# Substitutions in a nanobody against a Sphingobacterium lipocalin-like protein

The target is a lipocalin-like domain-containing protein from Sphingobacterium.

Target sequence: MRSISKLLTCLACFVCAGCSKETSNQNRYLEGSYSGKFIVNYKNQDQTFTGDVTVRFKADSFFCTANKNRFPAGGSGTYKIVGDQIIFKDKNIWTADFDWALILNYDYTYSFDGKDLNLSKAPYQNNSYIYKLTKD

Starting nanobody, numbered sequentially along the chain: EVQLVESGGGLVQPGGSLRLSCAASGFYLGPFGTSWVRQAPGKGLEWIGRIDFRGTTSYNPSLQSLVTISRDNSKNTLYLQMNSLRAEDTATYYCARDKPGSGDEYEIWGQGTTVTVSS

Backbone model:
């Protein structure tokens, strides 16, 4: 009994070492609070809108503030960093008829130098959606 | 503070026309769906129509031939043009911003402007 339990523990440690090697470099996280500007250009209407925003990151979770002006609309859930992309998975239910790209959700190209965090969604229907953030 | 303020109501004769305005402050109209809704005295709310962030309009089918919704993003103002007015169009008219999240269907309402259609 004790010998078998010790052998199984050794095998589990060996297997765990392999598992940790496979996951060691895939989970990059942003930590802390970042504040700045959310900038949207509606090119077909020749309009640019700007709002204040704070995005908080803790481990694999994010929270984007939803001020009363709803610009951005907000968002919260999980995220992953894959190459030069951040992929947000918002967990909220959205029922209103508005520009859902105002939600911090899905794929953004990002740049990060340890202080400045910039997010840019690929243009869609001549619109651009940009977060220009600085670590608090 | 966010606010919607309607104006342009008043007394109009049957067959007449009227344009209502809805001025927004503290937020931008353009990115959001905005609706016109009315309430006749002693009646429930009746949806008139909306304009979405692309500028696409949709209307209550029973009112579609009588109304036109437009938006001027540079003035942050929504408009309701009403034509061929009838006594049954007497109501308080509200603009309302769609709620982007769960909860109540509309998050921001104006105070309303009253239209009276009377000969």
């Amino acid at each position: 009994m004790r010998s078998i339990s010790k052998l199984l523990t050794c095998l589990a440690c060996f297997v765990c070492a392999g598992c940790s090697k496979e996951t060691s470099n895939q989970n990059r996280y942003l930590e802390g609070s970042y504040s700045g500007k959310f900038i949207v250009n509606y090119k077909n209407q020749d309009q640019t809108f700007t709002g204040d925003v704070t995005v908080r990151f803790k481990a694999d979770s994010f929270f984007c503030t939803a001020n009363k002006n709803r610009f951005p609309a907000g968002g919260s859930g999980t995220y992953k960093i894959v190459g030069d992309q951040i992929i947000f998975k918002d967990k909220n239910i959205w029922t209103a008829d508005f520009d859902w790209a105002l939600i911090l959700n899905y794929d953004y190209t990002y740049s990060f130098d340890g202080k400045d965090l910039n997010l840019s969604k690929a243009p869609y229907q001549n619109n651009s959606y940009i977060y220009k953030l600085t670590k608090d | 503070e966010v606010q919607l303020v309607e104006s342009g109501g008043g007394l109009v004769q049957p067959g007449g026309s009227l344009r209502l305005s809805c001025a927004a402050s503290g937020f931008y109209l353009g990115p959001f769906g905005t609706s016109w809704v009315r309430q006749a005295p002693g009646k429930g709310l009746e949806w008139i129509g909306r304009i979405d962030f692309r500028g696409t309009t949709s209307y209550n089918p029973s009112l579609q031939s009588l109304v036109t919704i437009s938006r001027d993003n540079s003035k942050n103002t929504l408009y309701l043009q009403m034509n061929s007015l009838r006594a049954e169009d007497t109501a308080t008219y509200y603009c309302a911003r769609d709620k982007p999240g769960s909860g109540d269907e509309y998050e921001i309402w104006g105070q309303g402007t009253t239209v009276t259609v009377s000969s």

All structures and binding outcomes here are predictions, with no experimental measurements behind them.

## Trial 1: F53→K

As long as F53→K is included, the binder is predicted to fall far short of the starting design, which is the first parent sequence. F53, in the binder's CDR2 loop, rests against target F98 and D99. With lysine in its place, the model cannot settle on a reliable complex, so there are no new contacts to inspect.

A positive charge might look attractive beside an aspartate. But lysine is narrow and flexible, and it probably cannot replace the broad nonpolar surface that the ring offers to target F98. The parent keeps F53.

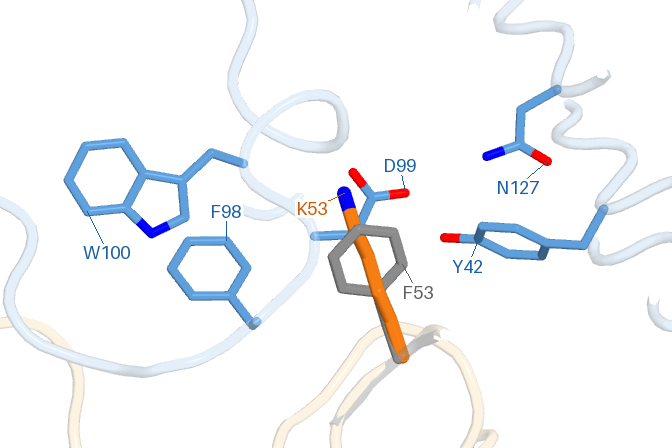
F53→K laid onto the earlier design's pose, with the old side chain in gray, the new one in orange and target Y42, F98, D99, W100 and N127 in blue. These views use one predicted model apiece and draw its polar contacts as dashes; the text follows the consensus of the predictions, so the two can differ.

## Trial 2: P31→M + R54→F

With P31→M + R54→F, predicted binding deteriorates sharply relative to the parent sequence. P31, in CDR1, sits against target Y42 and L102, and its backbone hydrogen-bonds to that of target D99. R54, in CDR2, has no consistent partner on the target.

The variant cannot be placed with confidence. Losing proline may loosen CDR1, but the effects of the two substitutions cannot be separated. Neither is kept.

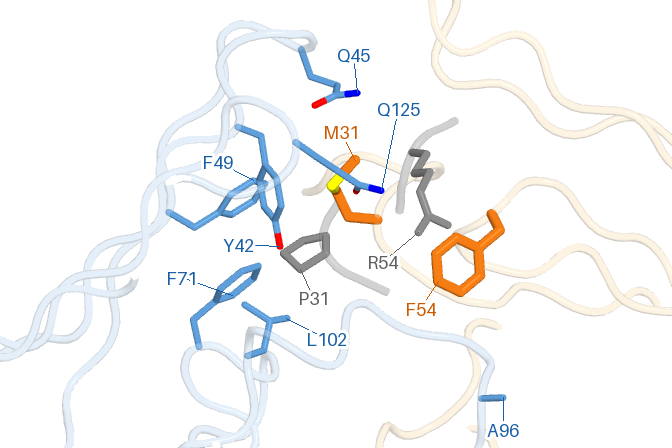
P31→M + R54→F, shown with target Y42, Q45, F49, F71, A96, L102 and Q125.

## Trial 3: G101→T

By the model's reckoning, the G101→T variant is a stronger binder than the parent sequence. Glycine at this CDR3 position only grazes target I93, W94 and T95. Threonine settles against W94, and its backbone forms a hydrogen bond to T95.

The likely benefit is that a short, branched side chain gives the tryptophan something to lean on while making the loop less flexible. T101 joins the parent sequence.

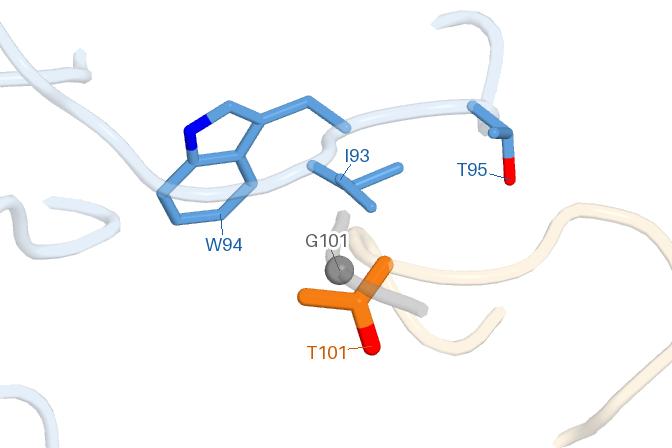
G101→T beside target I93, W94 and T95.

## Trial 4: P31→L

In terms of binding the target, P31→L is expected to make the binder far inferior to the parent sequence. Proline contacts target Y42 and L102 and shares a backbone hydrogen bond with target D99, whereas the leucine variant yields no trustworthy complex.

Here position 31 changes alone, and staying nonpolar is evidently not enough. Proline's compact ring restricts the backbone, which may hold CDR1 in a shape that suits this site. P31 stays.

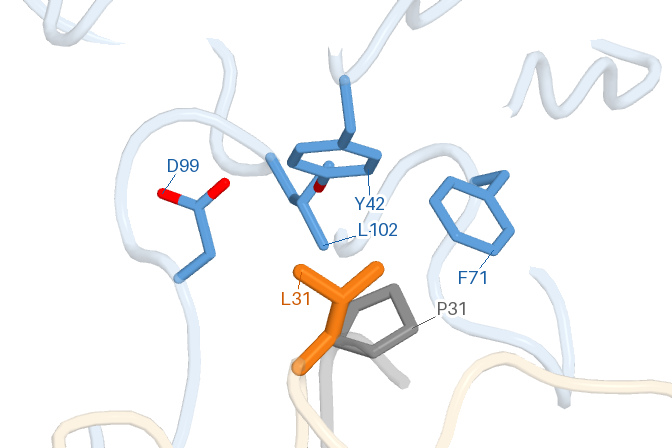
P31→L among target Y42, F71, D99 and L102.

## Trial 5: T101→G + I108→Y

As long as it carries T101→G + I108→Y, the binder is predicted to underperform the parent sequence by a wide margin. The first substitution removes the side chain that meets target W94. The second puts a large ring at the end of CDR3, where isoleucine only brushes target K68. How the variant would sit on the target is uncertain.

Returning to glycine undoes trial 3, but this loss is larger than that gain, which suggests that the tyrosine also costs something. Both substitutions are dropped.

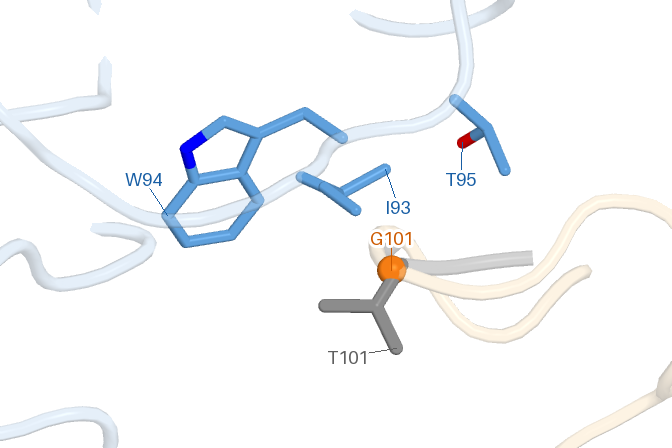
T101→G with target I93, W94 and T95.

## Trial 6: K99→F

For K99→F, computed binding deteriorates relative to the parent sequence. K99, in CDR3, makes only glancing contact with target A96. With phenylalanine here, the backbone hydrogen-bonds to target T95, and binder P31 picks up target F71. However, binder V2 loses its packing against target N69, as does binder F53 against target D97.

The new ring finds no packing partner on the target, so its bulk may simply shift how the binder sits. The parent is unchanged.

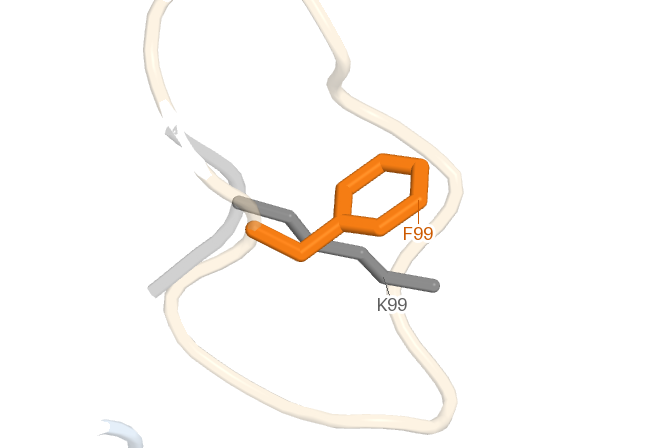
K99→F, with no target residue near enough to be drawn.

## Trial 7: F27→H + P100→Y

The model rates the F27→H + P100→Y variant a much weaker binder than the parent sequence. In CDR1, histidine rests on target N69 just as phenylalanine does. In CDR3, tyrosine keeps proline's contacts with target R70, W94 and F98 and adds target A73, while its backbone hydrogen bond moves from target A96 to T95.

Elsewhere, the salt bridge between binder E107 and target R70 disappears. That may contribute to the drop, though this trial alone cannot assign it to either substitution. Neither is carried forward.

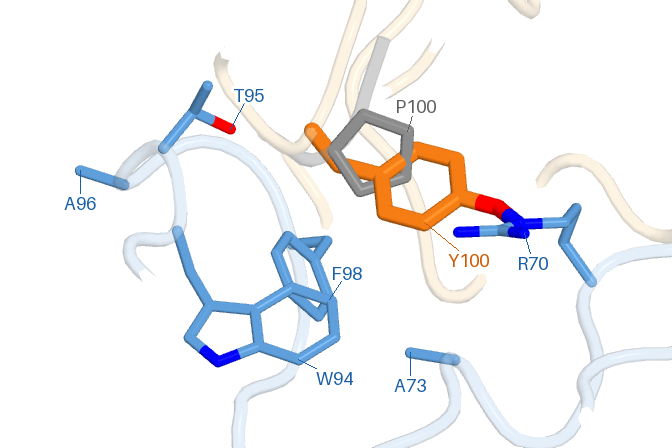
P100→Y with target R70, A73, W94, T95, A96 and F98.

## Trial 8: P31→F + S102→N

In terms of predicted binding, P31→F + S102→N leaves the binder far inferior to the parent sequence. In the parent, P31 engages target Y42, D99 and L102, and the backbone of binder S102, in CDR3, hydrogen-bonds to target T95. No dependable arrangement emerges for the variant.

Methionine, leucine and phenylalanine at position 31 all accompany large losses, which fits a need for proline, although the asparagine may share responsibility here. The parent stays as it is.

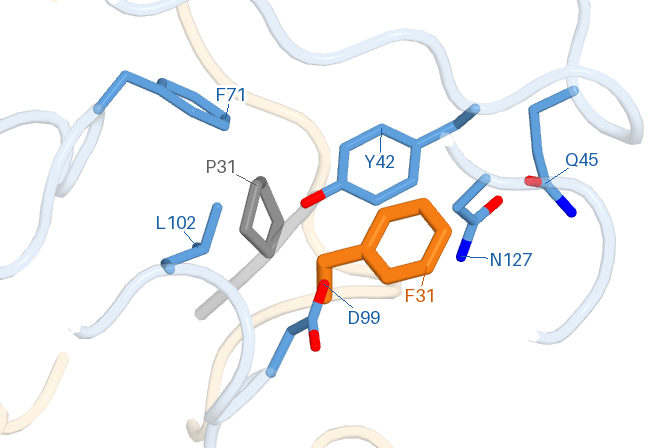
P31→F with target Y42, Q45, F71, D99, L102 and N127.

## Trial 9: K99→S

With K99→S included, the binder is expected to outbind the parent sequence. Lysine skims target A96 and serine skims target T95, so the contacts do not explain the gain.

Taken with the phenylalanine result, it suggests that this CDR3 position prefers a small side chain, perhaps because the loop accommodates one more easily. S99 enters the parent sequence alongside T101.

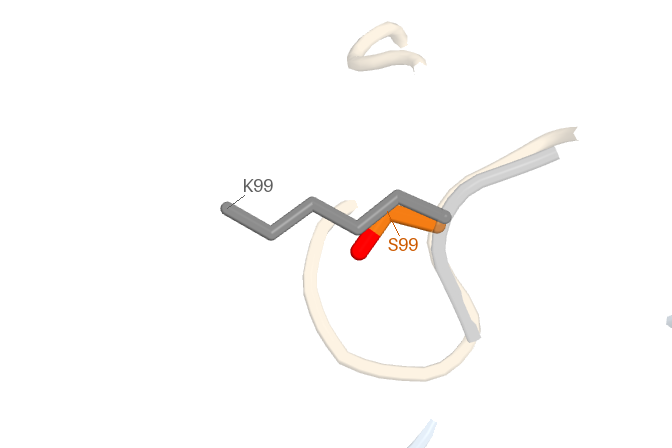
K99→S, with no target residue within drawing distance.

## Trial 10: D98→L + G103→A

With D98→L + G103→A, both in CDR3, modelled binding improves relative to the parent sequence. Binder D98 holds a negative charge close to another on target D97, whereas leucine is neutral and packs against that residue. Position 103 stays in marginal contact with target T95, and the backbone of binder S99 gains a hydrogen bond to T95.

Relief of charge repulsion is a plausible explanation, but alanine could also help by steadying the loop, and neither substitution is tested alone. Both pass into the parent sequence.

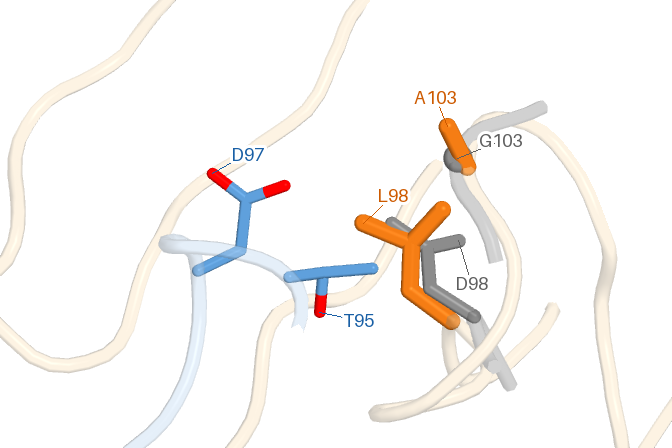
D98→L + G103→A with target T95 and D97.

## Trial 11: P100→Y

By the model's reckoning, the P100→Y variant is a far weaker binder than the parent sequence. Tyrosine retains the packing against target R70, W94 and F98 and the backbone pairing with target T95, and it reaches target A73. Binder P31 also gains contact with target Y42 and F71. In CDR2, however, D52 and F53 no longer pack against target D97, and F53 loses its backbone hydrogen bond to it.

This substitution is therefore costly even without F27→H. A larger residue without proline's backbone restraint probably reseats the binder, so that added contacts in one place come at the expense of others. P100 is retained.

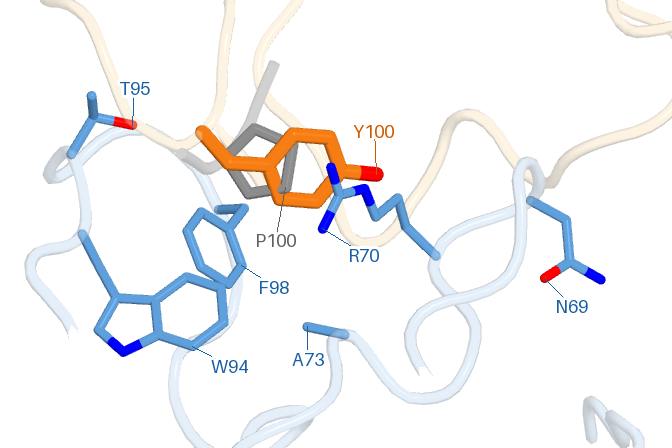
P100→Y amid target N69, R70, A73, W94, T95 and F98.

## Trial 12: G33→S + S99→Y

As a partner for the target, the G33→S + S99→Y variant is predicted to be far inferior to the parent sequence. G33, in CDR1, pairs backbone to backbone with target D97. Serine keeps that bond and adds packing and hydrogen bonding to the same residue. Tyrosine at binder position 99 loses the backbone bond to target T95 and hardly reaches it.

Target D97 also loses its packing with binder D52 and its backbone bond with binder F53, while binder R97 stops packing against target R70. The result fits position 99's apparent dislike of bulk, but crowding at position 33 could matter too. Both substitutions are discarded.

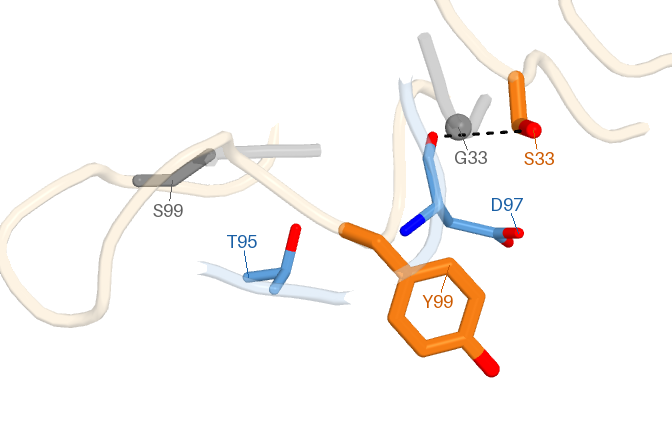
G33→S + S99→Y with target T95 and D97.

## Trial 13: G33→A

As long as G33→A is the only change, the binder is expected to track the parent sequence closely. Alanine packs against target D97 but lacks glycine's backbone hydrogen bond to it. Binder L98 also loses its packing there, and binder S99 its bond to target T95.

A methyl group seems tolerable, with the new contact perhaps offsetting those lost. With no clear gain, the parent keeps glycine.

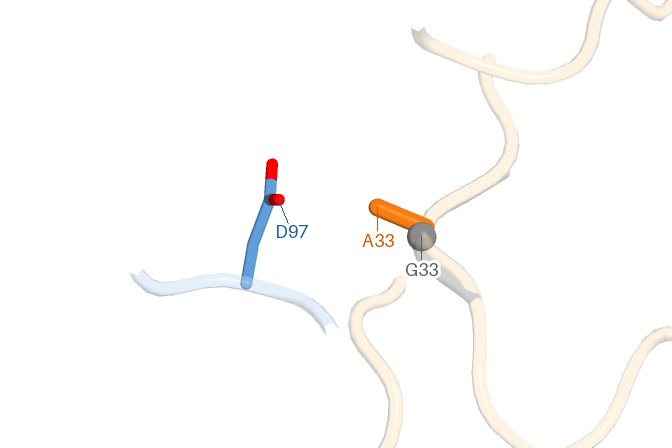
G33→A next to target D97.

## Trial 14: G33→V + S102→D

For G33→V + S102→D, predicted binding deteriorates steeply relative to the parent sequence. Valine, like alanine, trades the backbone bond to target D97 for packing. At binder position 102, serine lightly touches target T95, and aspartate is similarly tentative with T95 and A96.

Other contacts rearrange. Binder R54 gains a salt bridge to target D97, and binder N73 and A103 gain hydrogen bonds to target Q45 and T95, respectively. Meanwhile, target D97 loses its packing with binder D52 and its backbone bond with binder F53, and binder R97 lets go of the backbone of target K68.

Branched valine may be too large for its site, or the added negative charge may suit this acidic target loop poorly. The trial cannot distinguish these possibilities, and neither substitution is kept.

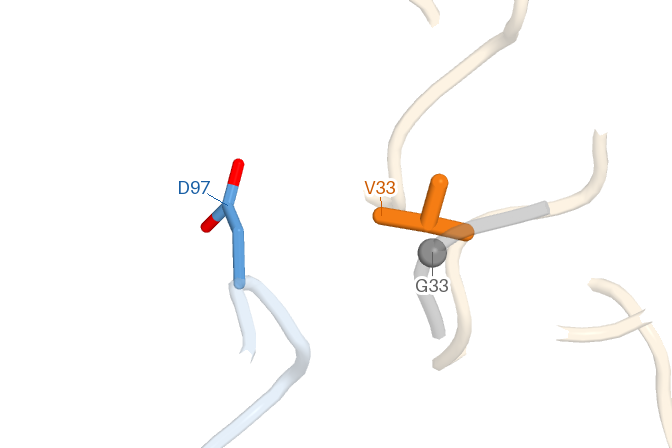
G33→V next to target D97.

## Trial 15: F32→G

The model judges the F32→G variant a much weaker binder than the parent sequence. F32, in CDR1, nestles against target R70, F98 and L102, while glycine makes only faint contact with target R70, D97 and F98. Binder V2 also loses target N69, and binder R97 its hydrogen bond to target K68.

New backbone hydrogen bonds run from binder G33 to target D97 and from binder L98 to target R70. They apparently cannot make up for a ring that fills the space among those target side chains. F32 stays.

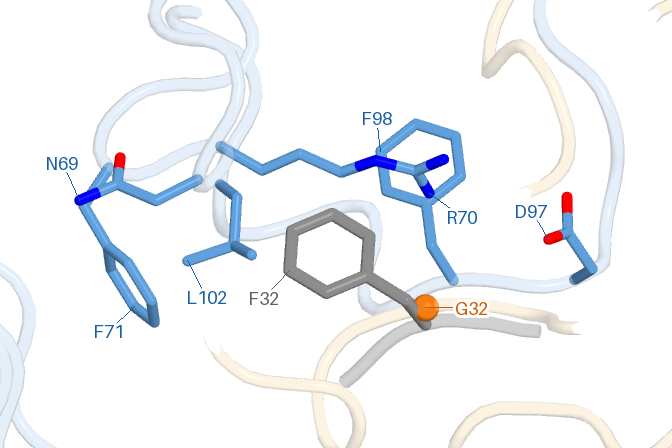
F32→G with target N69, R70, F71, D97, F98 and L102.

## The resulting design: D98→L + K99→S + G101→T + G103→A

The best design in the series is the one from trial 10. It is predicted to bind far better than the starting nanobody, its interface is modelled with confidence, and all its substitutions lie in CDR3.

Final sequence: EVQLVESGGGLVQPGGSLRLSCAASGFYLGPFGTSWVRQAPGKGLEWIGRIDFRGTTSYNPSLQSLVTISRDNSKNTLYLQMNSLRAEDTATYYCARLSPTSADEYEIWGQGTTVTVSS

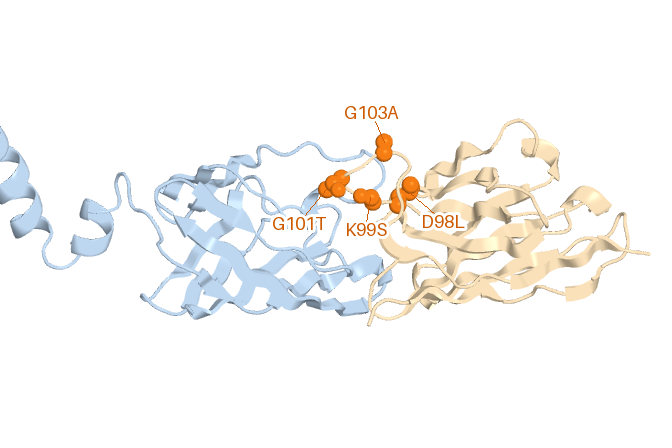
The whole final complex, with the target in pale blue, the binder in pale orange and the side chains that differ from the start as orange spheres.

## What this target wants from a binder

The predictions favor aromatic rings and prolines gathered around target R70 and the stretch from W94 to L102. Binder F32, F53 and P100 all meet target F98, while P31 meets target L102 and the backbone of D99. Every replacement tried at these binder positions comes with a large predicted loss. Binder V2, F27, Y28, D52 and R97 and the salt bridge from E107 to target R70 complete the modelled interface, though none is tested alone.

In CDR3, the predictions favor a small serine at 99 and a threonine at 101 to meet target W94. They also favor a neutral leucine at 98, beside target D97, in combination with alanine at 103. In CDR1, position 33 does about equally well with glycine or alanine.

They argue against replacing the prolines at 31 and 100 with larger residues, removing the rings at 32 and 53, or putting an aromatic side chain at 99. More tentatively, they discourage an acid at 98 and anything larger than alanine at 33. Any new contact should be weighed against what it displaces, especially around target R70 and D97.